User: A tyrosine on one strand of Immunity protein 53, from Mycobacteriales, lies among hydrophobic and acidic side chains, and an antibody Fv is modelled against that patch.

The target, possibly one domain of the protein: MSDDTEVLSTDARLRGHVFYVDGDWFFDVDWVRPDGTRDTDINSYEYGLIDPGPDPRLSGMRIVERIISEFDEKYRDLPYGSPRP

The starting Fv: VH: EVQLQESGPSLVKPSQTLSLTCSVTGDSDKEYFLSWIRKFPGNKLEYMGYIRDDGRTHYHPSLKSRISITRDTSKNQYYLQLNSVTTEDTATYYCASGPLRVWGAGTTVTVSS VL: DIVLTQSPATLSVTPGDSVSLSCRASQSELQFPHWYQQKSHESPRLLIKYYYETLSGIPSRFSGSGSGTDFTLSINSVETEDFGMYFCQQVFFRDHTFGGGTKLEIK

How do they meet?

Expert: That tyrosine is the target's Tyr47, which both antibody chains touch, while basic binder residues pair with acids around it. All structures and outcomes here are model predictions, and experiments might show something different. Numbering runs sequentially along each chain. Binder residues are marked heavy-chain or light-chain, and unmarked ones are the target's. Each candidate is compared with the reference, the best design so far.

User: One candidate has tyrosine in place of heavy-chain Arg52 and leucine in place of heavy-chain Pro99. The arginine, in CDR-H2, forms a salt bridge with Asp28, hydrogen-bonds to Ser44 and lies against Tyr47. The proline, in CDR-H3, touches Leu49. What happens?

Expert: Predicted affinity falls sharply, and no reliable pose emerges. Losing the charge that faces Asp28 may be responsible, though either substitution could contribute.

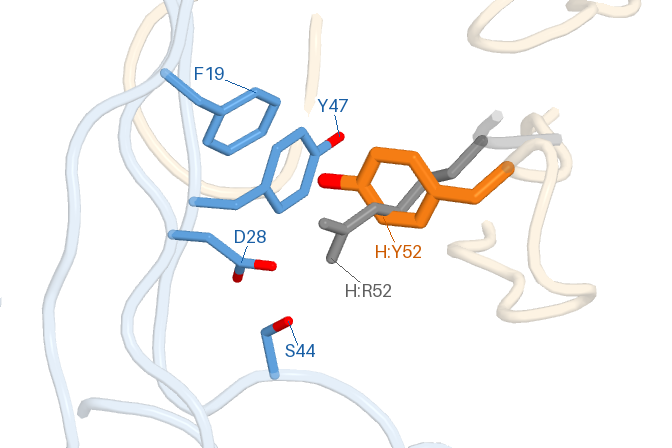
Tyrosine in place of heavy-chain Arg52 near Asp28, Ser44 and Tyr47, with the old side chain gray, the new one orange and target residues blue. In every panel, a dashed line is a polar contact in that particular model; a bond that most other predictions lack is treated as absent in the text.

User: What about that same tyrosine with asparagine in place of light-chain Phe93, a CDR-L3 residue resting on Tyr47 and Gly48?

Expert: The predicted effect is strongly negative, again with no dependable pose. The shared arginine substitution is the suspect, but asparagine also removes aromatic surface.

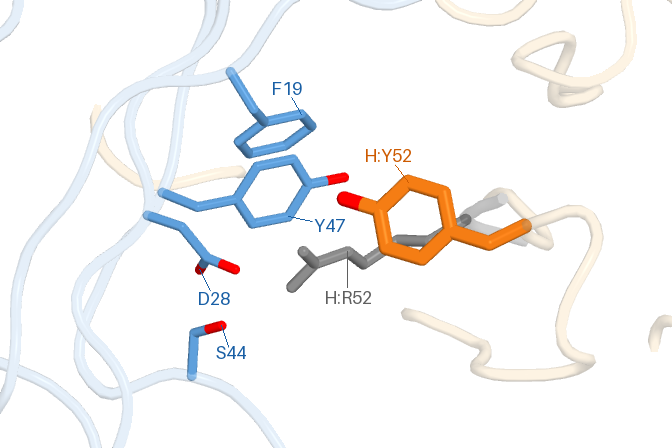
Tyrosine in place of heavy-chain Arg52, overlaid on the earlier pose near Asp28, Ser44 and Tyr47.

User: Suppose we put asparagine in place of light-chain Leu30, which leans on Arg66 from CDR-L1, and phenylalanine in place of light-chain His96, which has no lasting target contact?

Expert: Predicted affinity increases, making this the reference. The asparagine only grazes Arg66, and the phenylalanine brushes Leu49. Elsewhere, heavy-chain Tyr32 meets Phe26 and light-chain Phe32 meets Asp51, while light-chain Tyr50 leaves Leu49. The loops may settle better, but the direct contacts explain little.

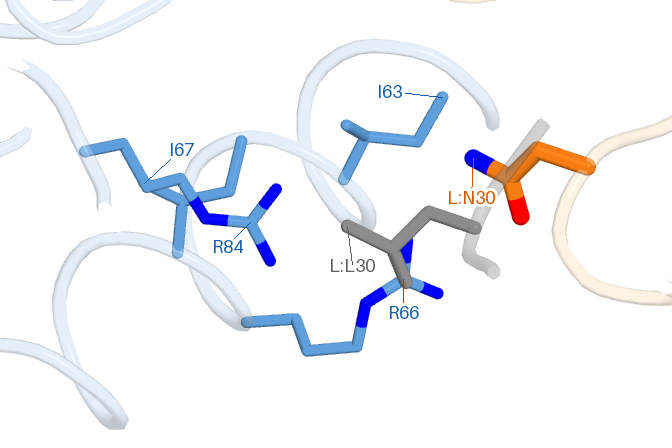
Asparagine in place of light-chain Leu30, with Ile63, Arg66 and Ile67.

User: Light-chain Phe32 lies against Leu49, Ile50 and Asp51. Light-chain Lys49, in the framework, pairs with Asp24 and hydrogen-bonds to the Gly23 backbone. How about isoleucine in place of the phenylalanine and asparagine in place of the lysine?

Expert: The modelled interaction gets much weaker, and its pose is uncertain. Giving up both a broad ring and a charge partner for Asp24 probably costs too much.

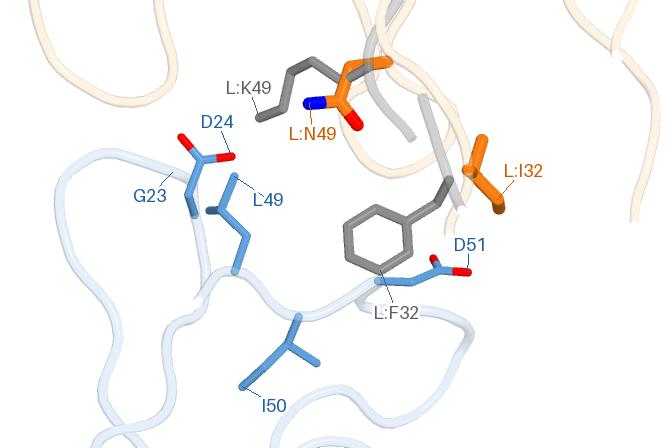
Isoleucine and asparagine in place of light-chain Phe32 and Lys49, overlaid on the earlier pose near Asp24, Leu49 and Asp51.

User: Heavy-chain Arg101, in CDR-H3, also pairs with Asp24 and bonds to the Asp22 backbone. What follows from leucine there, plus phenylalanine in place of light-chain Tyr51, which skims Asp51 from CDR-L2?

Expert: This candidate comes out behind in the prediction. Neither new residue holds a contact, and some polar and packing contacts elsewhere disappear. Leucine cannot donate a side-chain hydrogen bond, which plausibly matters beside these aspartates.

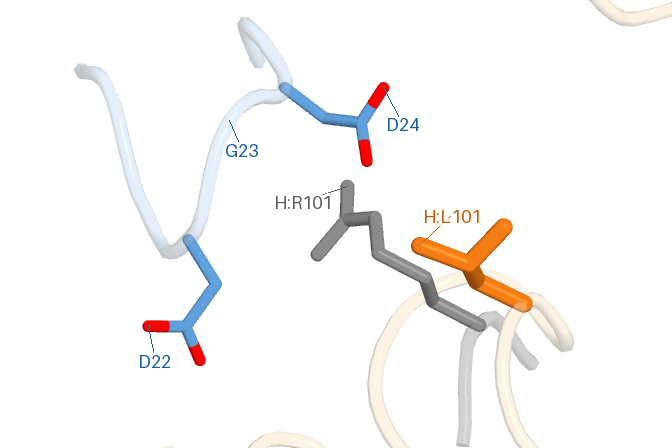
Leucine in place of heavy-chain Arg101, with Asp22, Gly23 and Asp24.

User: Next is phenylalanine in place of heavy-chain Tyr32, which contacts Phe19, Val21, Phe26 and Tyr47 from CDR-H1. With it comes leucine in place of light-chain Arg94, the salt-bridge partner of Glu46.

Expert: Predicted affinity is essentially unchanged, so the reference stays. The phenylalanine keeps those contacts except Phe19. The leucine rests on Tyr47 and bonds to it backbone to backbone, perhaps offsetting the lost salt bridge.

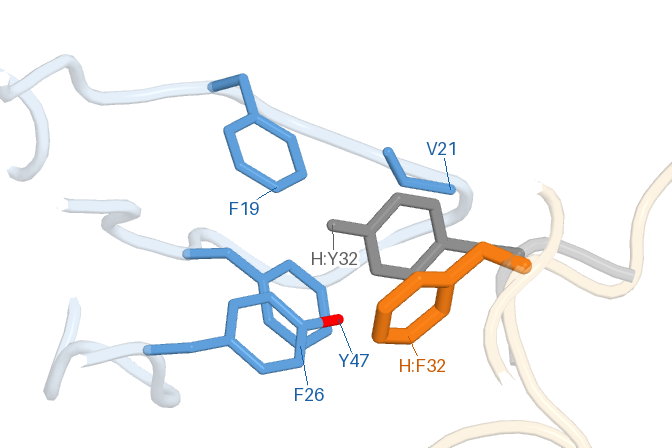
Phenylalanine in place of heavy-chain Tyr32, with Phe19, Val21, Phe26 and Tyr47.

User: And leucine in place of heavy-chain Phe33, which touches Phe26, together with tyrosine in place of heavy-chain Arg101, the partner of Asp22 and Asp24?

Expert: Predicted affinity rises greatly, and this becomes the reference. The leucine still touches Phe26, while the tyrosine lies against Asp24 and hydrogen-bonds to it. Heavy-chain Arg52 shifts from Ser44 and Tyr47 toward Phe19, and heavy-chain His58 engages Asn43 and Ser44. A neutral donor appears sufficient beside Asp24, though the gain could come from either substitution.

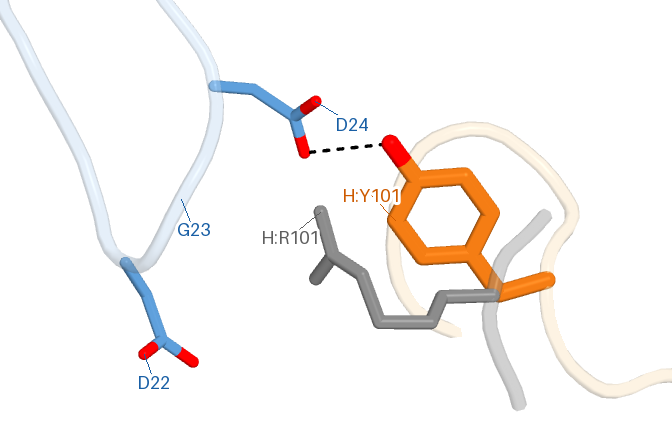
Tyrosine in place of heavy-chain Arg101, with Asp22, Gly23 and Asp24.

User: What if arginine returns in place of heavy-chain Tyr101, with isoleucine in place of heavy-chain Pro99, which now touches Asp24 and Leu49?

Expert: The modelled interaction gets stronger, and both substitutions carry forward into the reference. Isoleucine contacts Phe26 and Leu49, plausibly a good match for that hydrophobic patch. The arginine now forms its salt bridge with Asp22 and bonds to that residue's backbone. Their separate contributions are unknown.

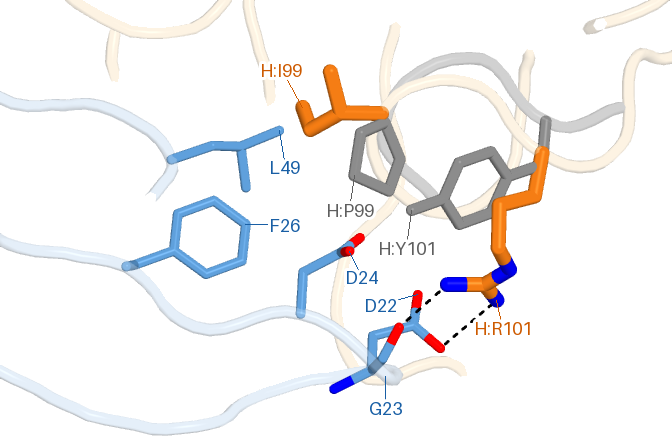
Isoleucine and arginine in place of heavy-chain Pro99 and Tyr101, with Asp22, Asp24, Phe26 and Leu49.

User: Light-chain Tyr51 now rests on Asp51 and Pro52, and light-chain Tyr52 grazes Pro52. What do asparagine in place of the first and arginine in place of the second do?

Expert: The predicted effect is about neutral, and neither is kept. The asparagine loses contact, while the arginine pairs with Asp51 and bonds to the Pro52 backbone. New polar contacts may roughly balance lost packing.

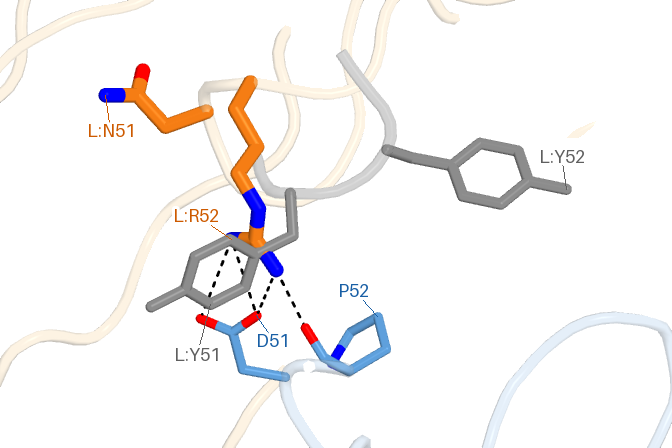
Asparagine and arginine in place of light-chain Tyr51 and Tyr52, with the old binder overlaid on the new pose near Asp51 and Pro52.

User: Consider serine in place of both heavy-chain Arg52 and light-chain Arg94. The former pairs with Asp28 and touches Phe19, close to the like charge of Arg38. The latter pairs with Glu46, touches Tyr47 and Pro83, and makes backbone bonds involving Glu46, Tyr47 and Arg84.

Expert: Predicted affinity decreases steeply. The heavy-chain serine makes no stable contact, and the light-chain one just brushes Glu46 and Tyr47. Heavy-chain Arg56 picks up Asp28 but loses its bonds to the Thr40 and Ile42 backbones. The serines are probably too short to preserve this network.

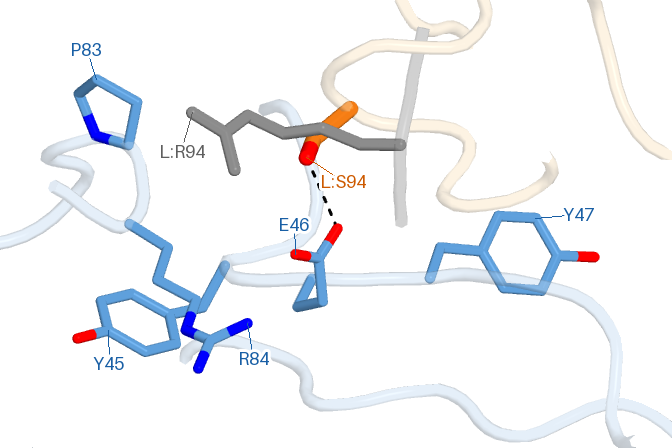
Serine in place of light-chain Arg94, with Glu46, Tyr47, Pro83 and Arg84.

User: How about isoleucine in place of that light-chain Arg94, with glycine in place of heavy-chain Tyr50, which lightly touches Asp28 and Tyr47?

Expert: It comes out far behind in the prediction. The isoleucine keeps the packing and backbone bond with Tyr47, but Glu46 loses its partner and the glycine contacts nothing. Since leucine was tolerated at the light-chain position, I suspect the glycine: the missing ring may have supported neighboring side chains, several of which shift.

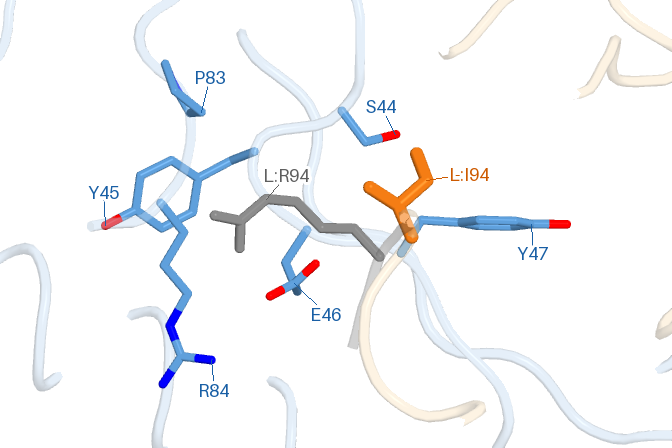
Isoleucine in place of light-chain Arg94, with Glu46, Tyr47, Pro83 and Arg84.

User: And serine in place of light-chain Arg94, this time with proline in place of light-chain Asp95, whose backbone bonds to Tyr47?

Expert: Predicted affinity holds roughly steady, leaving the reference as it is. The proline loses that bond, but the serine hydrogen-bonds to Glu46 and keeps the backbone pairing with Tyr47. The arginine therefore seems replaceable, which points toward heavy-chain Arg52 as the main loss in the double-serine candidate.

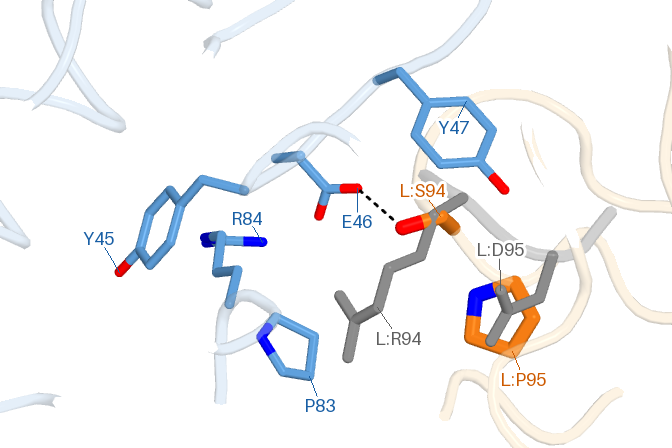
Serine and proline in place of light-chain Arg94 and Asp95, with Glu46, Tyr47 and Pro83.

User: Another candidate has glycine in place of heavy-chain Tyr59, whose backbone bonds to Asn43, and leucine in place of heavy-chain Ile99, on Phe26 and Leu49. How does it fare?

Expert: Predicted affinity falls. Both positions keep their contacts, so these don't explain the result. Glycine may loosen CDR-H2, or leucine's branching may fit less well.

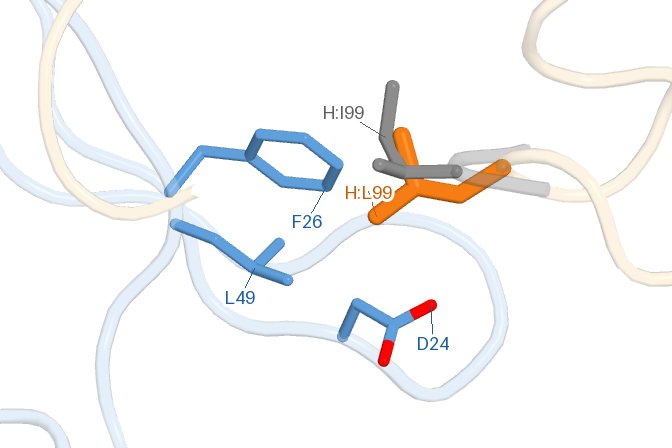
Leucine in place of heavy-chain Ile99, with Asp24, Phe26 and Leu49.

User: What of valine in place of heavy-chain Tyr50, beside Asp28 and Tyr47, and phenylalanine in place of heavy-chain Arg52, Asp28's partner?

Expert: The predicted effect is negative. The valine grazes Tyr47, and the phenylalanine nestles among Phe19, Val21, Phe26 and Tyr47. Heavy-chain Arg56 again takes up Asp28, losing its hydrogen bonds to Thr40, Ile42 and Ser44. Added hydrophobic contact apparently fails to make up for those losses and the smaller neighbor.

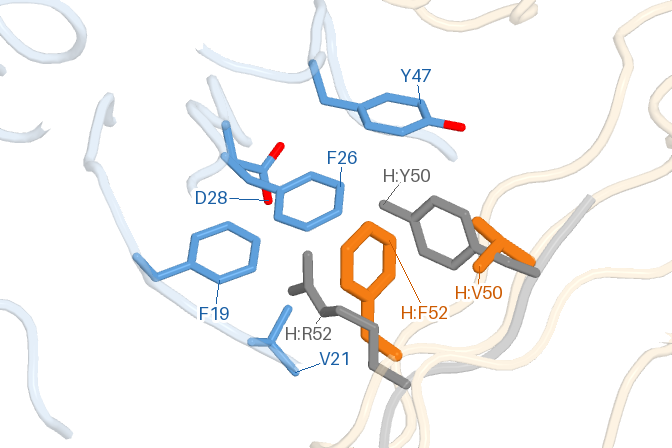
Valine and phenylalanine in place of heavy-chain Tyr50 and Arg52, with Phe19, Phe26, Asp28 and Tyr47.

User: And glycine in place of heavy-chain Arg52, on Asp28 and Phe19, with tyrosine in place of light-chain Phe32, which touches Asp51?

Expert: The modelled interaction gets weaker. The tyrosine still touches Asp51, while the glycine makes no lasting contact. Heavy-chain Arg56 pairs with Asp28 and releases Thr40. The missing arginine is the likelier cause, although it is never substituted alone.

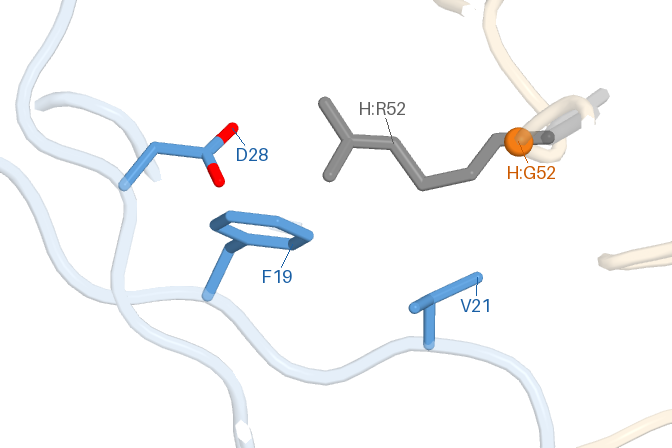
Glycine in place of heavy-chain Arg52, with Phe19, Val21 and Asp28.

User: Which design is best overall?

Expert: The current reference, which has a confidently modelled interface and comes out far ahead of the start in the prediction. It carries light-chain Asn30 and Phe96 and heavy-chain Leu33 and Ile99, with heavy-chain Arg101 restored.

Its sequence: VH: EVQLQESGPSLVKPSQTLSLTCSVTGDSDKEYLLSWIRKFPGNKLEYMGYIRDDGRTHYHPSLKSRISITRDTSKNQYYLQLNSVTTEDTATYYCASGILRVWGAGTTVTVSS VL: DIVLTQSPATLSVTPGDSVSLSCRASQSENQFPHWYQQKSHESPRLLIKYYYETLSGIPSRFSGSGSGTDFTLSINSVETEDFGMYFCQQVFFRDFTFGGGTKLEIK

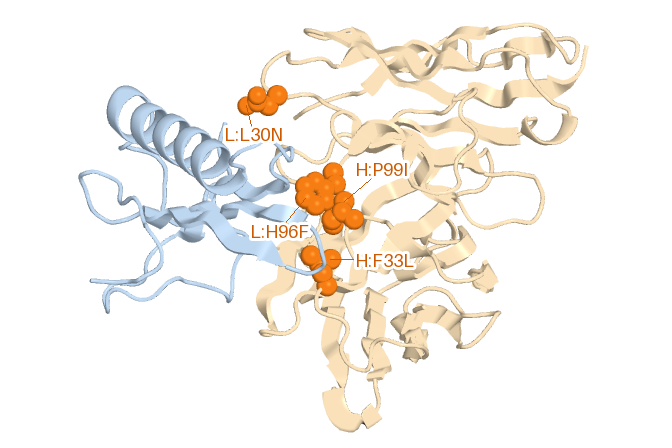
The final complex, with the target pale blue, the binder pale orange and side chains that differ from the start as orange spheres.

User: So what does this target want from a binder?

Expert: The predictions favor hydrophobic contact at the center and polar partners around it. Heavy-chain Leu33 and Ile99 cover Phe26, the latter also reaching Leu49, and light-chain Phe96 lies on Tyr47 and Gly48. CDR-L3 runs along the target strand with backbone hydrogen bonds, and light-chain position 94 can accept leucine or serine in the combinations tried.

Among the acids, the predictions favor heavy-chain Arg52 for Asp28, heavy-chain Arg56 for Asp30 and the nearby loop, and light-chain Lys49 for Asp24. Heavy-chain position 101 does well with a hydrogen-bond donor, either arginine or tyrosine. Because substitutions come in pairs, these preferences are inferences. The predictions weigh against replacing heavy-chain Arg52, shrinking heavy-chain Tyr50, putting leucine at heavy-chain position 101, or giving up light-chain Phe32 and Lys49 together.